The target was a winged helix-turn-helix transcriptional regulator from Paenibacillus.

Target sequence: MNQPNESELPCYPAIVAAIEVISGKWSYSVISQLCQGAQRFNQLHRSLTGISIQSLTDTLRHLEQRGIVIRKVFPTVPVTVEYALTESGMAYSEVLVQMRDWGVKWGVQSPDNGTNSTVGVP

Starting binder sequence: PKLTPEQRREFLELARRAYANFNDDDDEEPEDEFRRWGKMILLFMLRAFGRYFGFDDETIARAIA

Predicted structure:
Amino acid sequence: MNQPNESELPCYPAIVAAIEVISGKWSYSVISQLCQGAQRFNQLHRSLTGISIQSLTDTLRHLEQRGIVIRKVFPTVPVTVEYALTESGMAYSEVLVQMRDWGVKWGVQSPDNGTNSTVGVP
Amino acid sequence: PKLTPEQRREFLELARRAYANFNDDDDEEPEDEFRRWGKMILLFMLRAFGRYFGFDDETIARAIA
């Protein structure tokens, strides 16, 4: 069966897809919150200070379209909807954690020290 | 890996568009450290993959300035 998933993606489209995941203003923030576990929309909205409902909706749709987030529906009364990282989303979050850890350890300025953010200069 | 001329244009447009999304809203939003980390990671990826694809640093810097 020629139903390919991800095993034969060319390098360029795969890299573009990875960059597009984090390209939204709120994408990193949402992924970071969901690393802690599945959350409902209102939990995410309250945790992400300053995000509008429209921006959160758009960000979740963006991440869902890219296979990073999945909407889980539970048969409660009323119906409960939670958002969680998929297997792909969890793998992507590990890349983000490694980049953050690398930056902290090897001299990338963290948000706490913010006055001198010249990191990433080759 | 070498990119075709079309792929090079597409990458630069991706860089411009992705970075513009962060600046399209108010920069005066609350100090959310996760948004700053997201922007830093995005910039890191754009520079790193830009170099990997053979762009010079000045070309990438202009796209995300």

All structures and binding effects described here were computed, and none were measured.

## Design 1: positions 29 and 49

E29→D with F49→Y weakened predicted binding. The binder's F49, in helix 2, had packed against target I15 and I19, and tyrosine kept only I15, perhaps because its hydroxyl suited that nonpolar surface poorly. Loop position 29 went from grazing the target to making no steady contact. Elsewhere, binder D25 lost its salt bridge to target K25, while binder N21 gained a hydrogen bond to the target's S23 backbone. The starting sequence remained the working design.

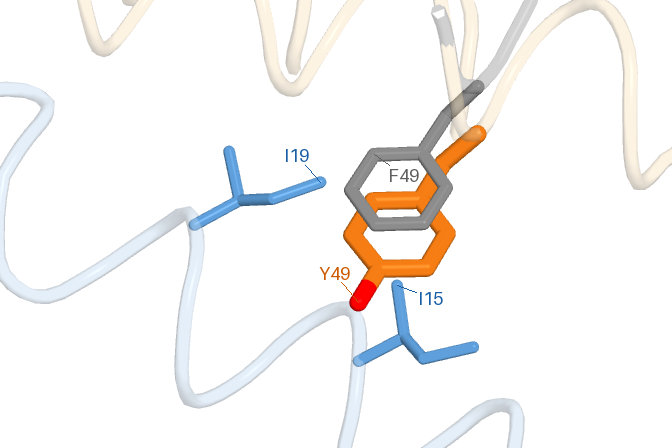
F49→Y beside target I15 and I19, with the old side chain gray, the new one orange and target residues blue. Here and below, any dashes link polar atoms that lie close in one sampled model; some don't hold up in repeat predictions, and the text doesn't count them.

## Design 2: positions 3 and 22

L3→E and F22→M, placed in the working design, seemed highly unfavorable to predicted binding. The binder's loop residue L3 had rested on target Y12, and F22, in helix 1, on target G24 and K25. The variant had no reliable pose, so its contacts could not be read. Either the new charge or the lost ring could have been responsible, and neither replacement was kept.

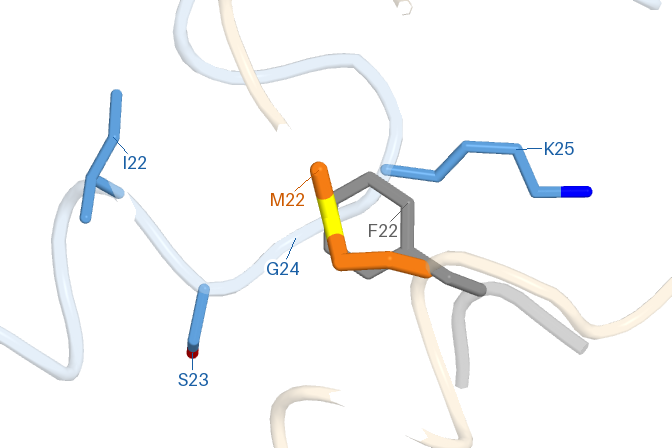
F22→M near target I22, S23, G24 and K25.

## Design 3: positions 14 and 35

With L14→E and R35→W, the modelled complex seemed far more loosely bound, and the pair was dropped. Binder L14 had covered target V16 and I19, where a carboxylate would probably be costly to bury. Binder R35 had touched target W26 and the like-charged K25. Tryptophan removed that charge but may have been too bulky, although no dependable pose emerged to show it.

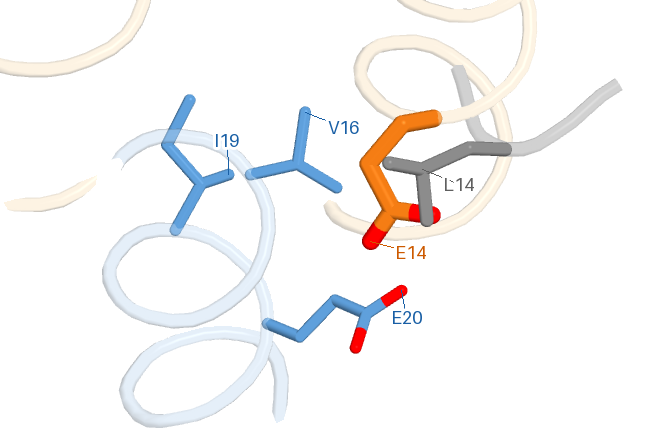
L14→E near target V16, I19 and E20.

## Design 4: positions 36 and 38

R36→K and G38→D left the binder's predicted hold much looser than in the working design, which stayed unchanged. Binder R36 had no steady target contact, while G38 lay just within reach of target I22 and Y28. The variant's placement was uncertain. A glycine can let a helix approach its partner closely, so aspartate, adding both bulk and charge, was the likelier cause.

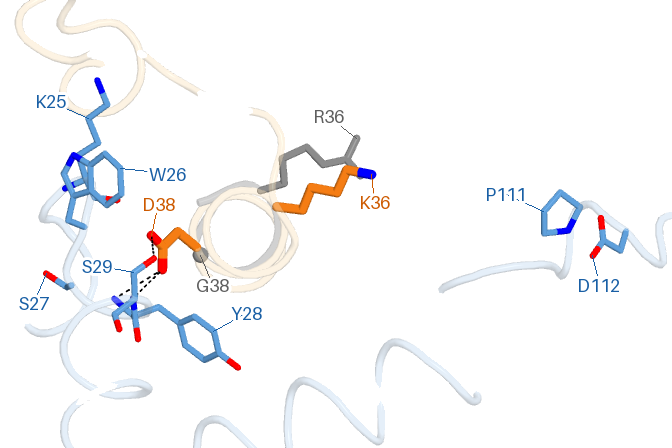
G38→D and R36→K, with target residues including K25, W26, Y28 and S29.

## Design 5: positions 49 and 53

F49→R with F53→L sharply weakened predicted binding and was discarded. The binder's two phenylalanines had together covered target Y12, I15 and I19. Arginine brought charge to this greasy patch, and leucine offered less surface than a ring. Both were plausible costs, but the variant could not be positioned with confidence.

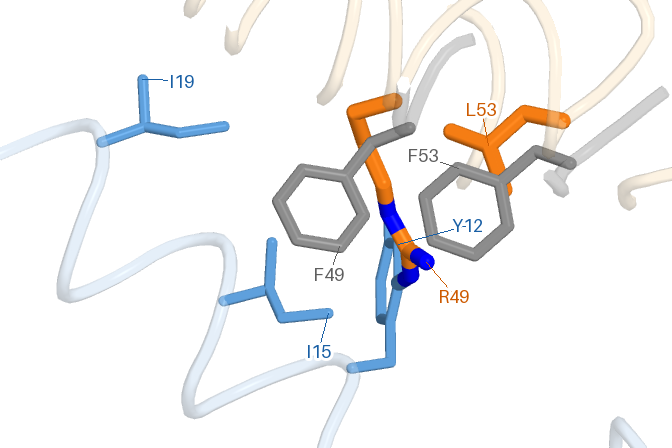
F49→R and F53→L near target Y12, I15 and I19.

## Design 6: positions 45 and 49

In the working design, M45→R and F49→W appeared strongly unfavorable to computed binding. Binder M45 had lain against target I19 and M99, an unpromising place for a charge. Tryptophan preserved aromatic character at 49 but may have overfilled the space by target I15 and I19. No trustworthy pose resulted, and the pair was set aside.

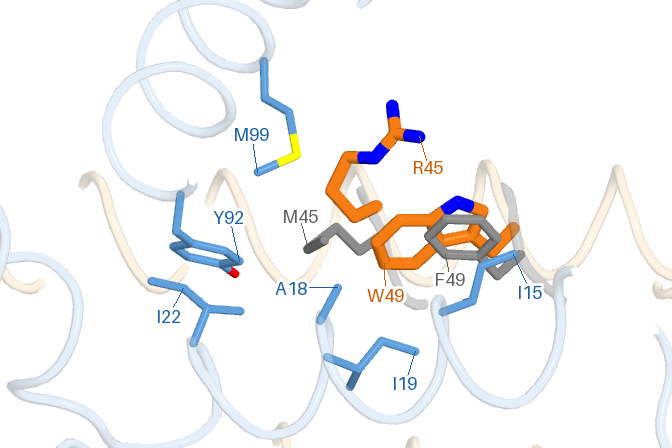
M45→R and F49→W among target I15, I19, I22, Y92 and M99.

## Design 7: positions 11 and 53

With F11→Y and F53→R, the predicted complex seemed much less tightly bound. Binder F11 had packed against target Y12 and I19, and F53 against Y12 and I15. Both replacements added polar groups to this hydrophobic cluster, which may explain why no convincing pose was found. Neither was carried forward.

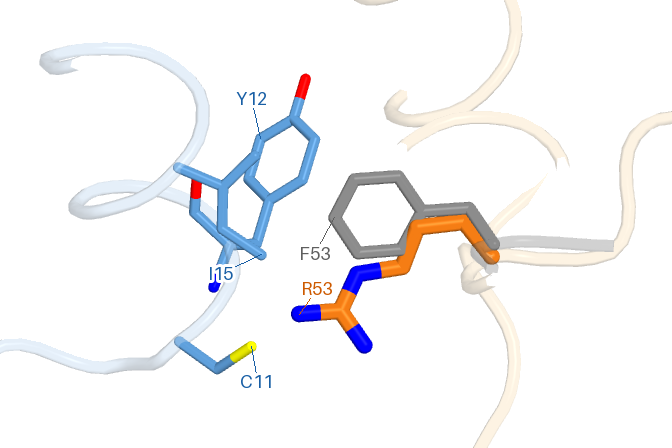
F53→R near target C11, Y12 and I15, with the variant laid onto the earlier design's pose.

## Design 8: positions 18 and 32

A18→M and D32→L made the modelled hold far looser and were not adopted. Binder A18, in helix 1, had sat against target S23, while loop residue D32 only brushed target W26, S29 and T49. Methionine may have needed more room than alanine's site offered, but without a reliable pose this remained a guess.

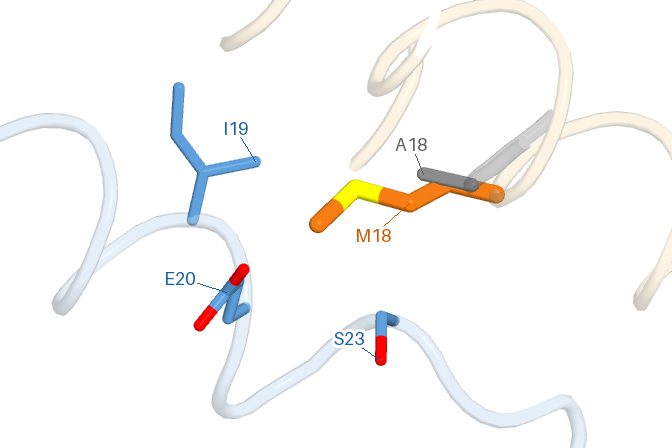
A18→M near target I19, E20 and S23.

## Design 9: positions 11 and 21

F11→M with N21→E greatly weakened predicted binding, leaving the working design as it was. Methionine stayed hydrophobic but lacked the flat ring that binder F11 had laid against target Y12 and I19. Glutamate put a charge where binder N21 had skimmed target S23 and K25. The pose was too uncertain to show which mattered.

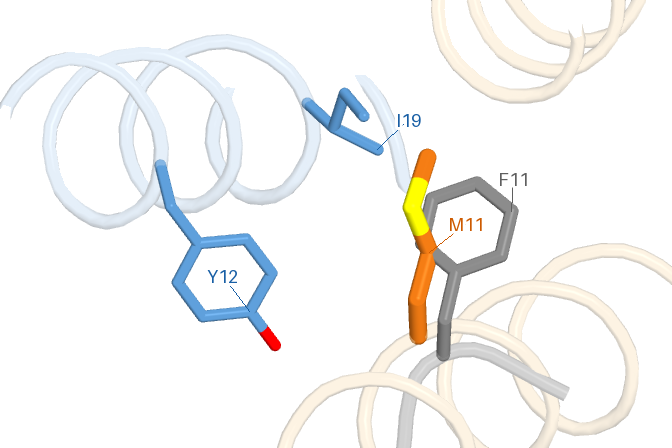
F11→M near target Y12 and I19.

## Design 10: positions 18 and 37

A18→I and W37→F seemed unfavorable to predicted binding and were dropped. Binder W37, in helix 2, had spanned target Y28, R100 and V104, whereas the smaller phenylalanine reached only Y28, a likely source of the loss. Isoleucine at 18 touched target S23, as alanine had. The salt bridge to target K25 passed from binder D25 to D27.

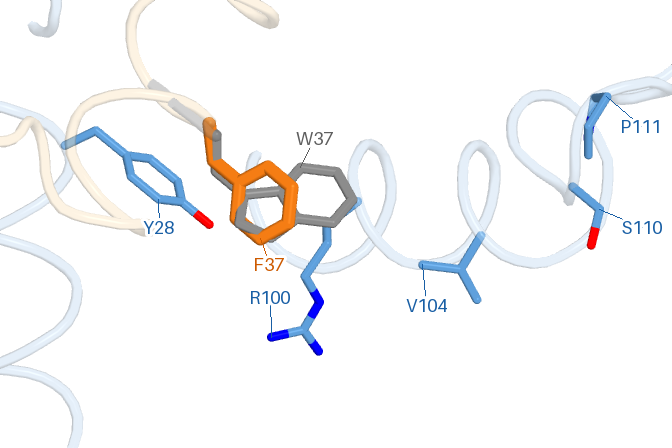
W37→F with target Y28, R100 and V104.

## Design 11: positions 3 and 53

With L3→M and F53→V, the computed complex seemed far looser, and neither replacement stayed. Binder L3 and F53 had both touched target Y12, with F53 also meeting I15. The variant had no settled pose. Every design replacing F53 had fared badly, suggesting that hydrophobicity alone could not substitute for the ring, although each had carried a second replacement.

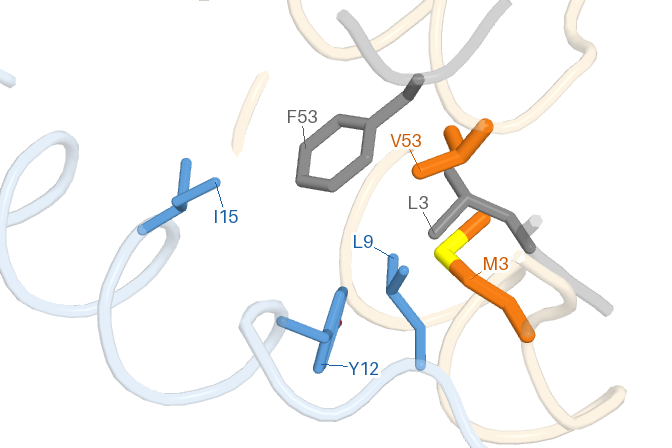
F53→V and L3→M near target L9, Y12 and I15.

## Design 12: positions 21 and 22

N21→S and F22→Y left the binder's predicted hold tighter. Tyrosine preserved the ring's packing on target G24 and K25 and added hydrogen bonds to the backbone of target I22 and G24. Serine bonded to the target's S23 backbone, which asparagine had only grazed. These hydroxyls probably helped because they found polar partners, though their contributions could not be separated. Binder Y52 also gained contact with target C11, while binder L42 lost target S23. This became the working design.

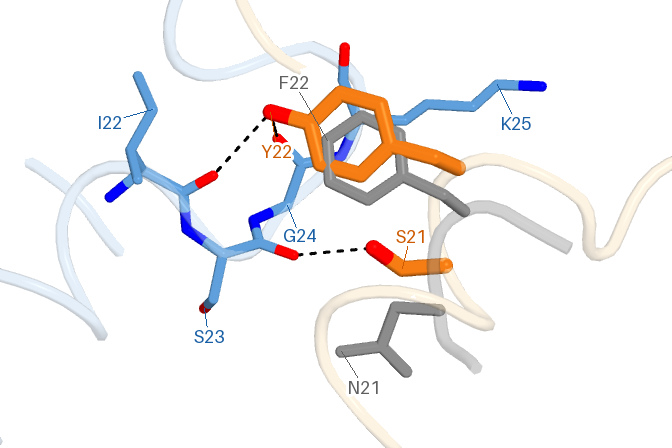
F22→Y and N21→S beside target I22, S23, G24 and K25.

## Design 13: positions 2 and 34

K2→Q with F34→S improved predicted binding, and both entered the working design. Binder F34 had packed on target Y28, S29 and S32. Serine gave up S32 but kept the others and hydrogen-bonded to S29, suggesting that this partly polar site did not need a ring. Binder Q2 made a backbone hydrogen bond to target E8, where lysine had made no steady contact, and binder E29 settled against target G50. Either replacement could have supplied the gain.

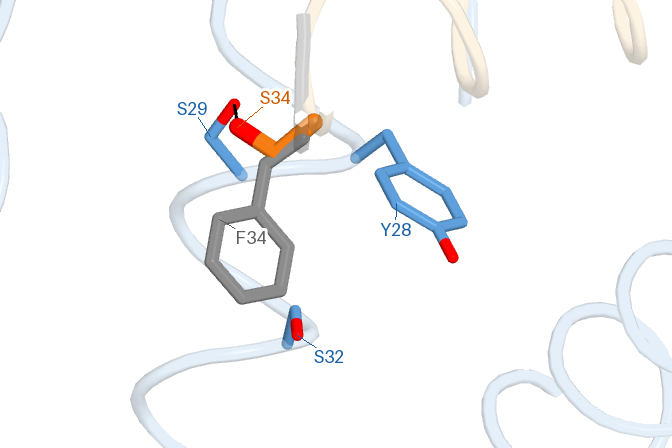
F34→S beside target Y28, S29 and S32.

## Design 14: positions 11 and 25

F11→D and D25→F, added to the working design, appeared very unfavorable to predicted binding and were discarded. Binder D25 by then had no steady target contact, so suspicion fell on exchanging F11's ring for a charge beside target Y12 and I19. No credible pose was available to confirm this, but designs with tyrosine or methionine at 11 had also done poorly.

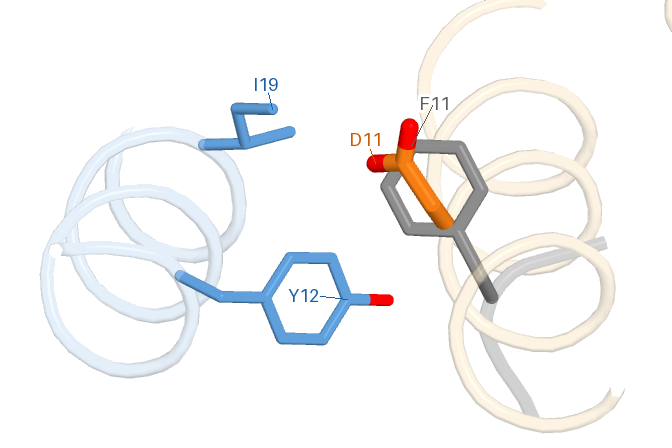
F11→D near target Y12 and I19.

## Design 15: positions 35 and 44

With R35→V and F44→M, the modelled complex seemed more tightly bound. Binder R35 had packed on target W26 while holding its positive charge near target K25. Valine packed against both, presumably relieving the repulsion without the bulk of the tryptophan in design 3. The flexible methionine at 44 kept phenylalanine's contact with target M99 and also reached W102, and binder D32 came to rest on target W26. Both replacements joined the working design, with the credit undivided.

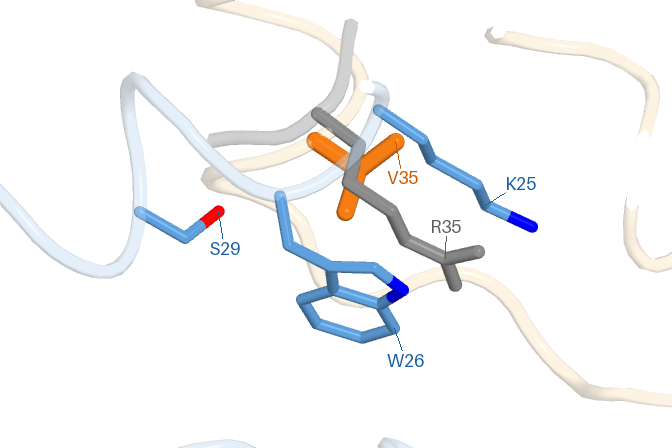
R35→V beside target K25, W26 and S29.

## Design 16: positions 18 and 37

A18→L and W37→N loosened the predicted hold relative to the working design and were not kept. Asparagine at 37 retained target Y28 and R100 but lost V104, as phenylalanine had. Leucine at 18 added target I19 and E20 to its S23 contact, yet binder L14 and L46 both lost I19, and binder S21 shifted its hydrogen bond from the target's S23 backbone to G24. The larger residue may have displaced its neighbors instead of adding useful packing.

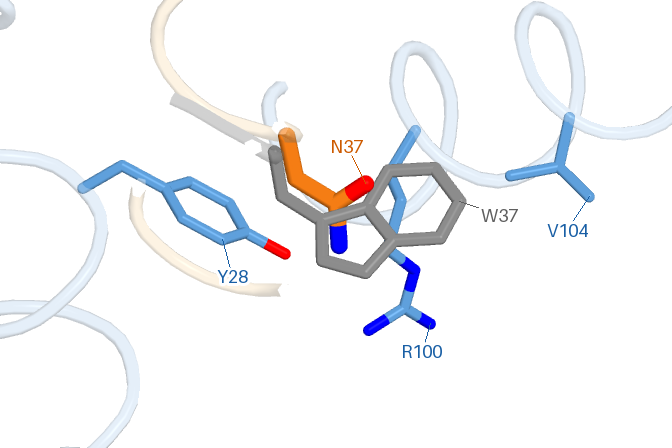
W37→N with target Y28, R100 and V104.

## The final design

Design 15 was the best overall, with predicted binding far better than the start and a confidently modelled interface. It carried K2→Q, N21→S, F22→Y, F34→S, R35→V and F44→M, although Q2's hydrogen bond did not persist in the final model.

Final binder sequence: PQLTPEQRREFLELARRAYASYNDDDDEEPEDESVRWGKMILLMMLRAFGRYFGFDDETIARAIA

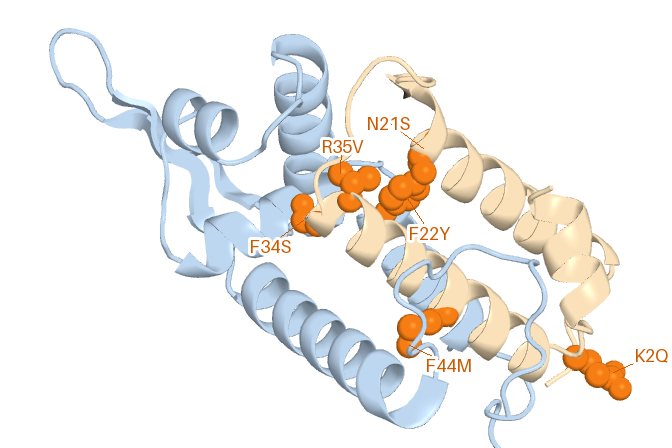
The final complex, with the target pale blue, the binder pale orange and side chains differing from the start as orange spheres.

## What this target wanted

Because replacements always came in pairs, preferences at single positions remained inferences. The predictions favored a hydrophobic core over target Y12, I15, V16, I19, I22 and M99, supplied by phenylalanines at binder 11, 49 and 53 together with L3, L14, I41, L42, M45 and L46. They also favored tryptophan at binder 37 to span target Y28, R100 and V104, and accommodated methionine at 44 against target M99 and W102.

Around this core, the favored designs placed hydroxyls where partners were available: binder S21 and Y22 on the target backbone from I22 to G24, and binder S34 on target S29. A compact, uncharged side chain at binder 35 suited target K25 and W26.

The predictions argued against putting charge into the core, replacing its phenylalanines even conservatively, shrinking W37, or enlarging the binder's closely set A18 and G38.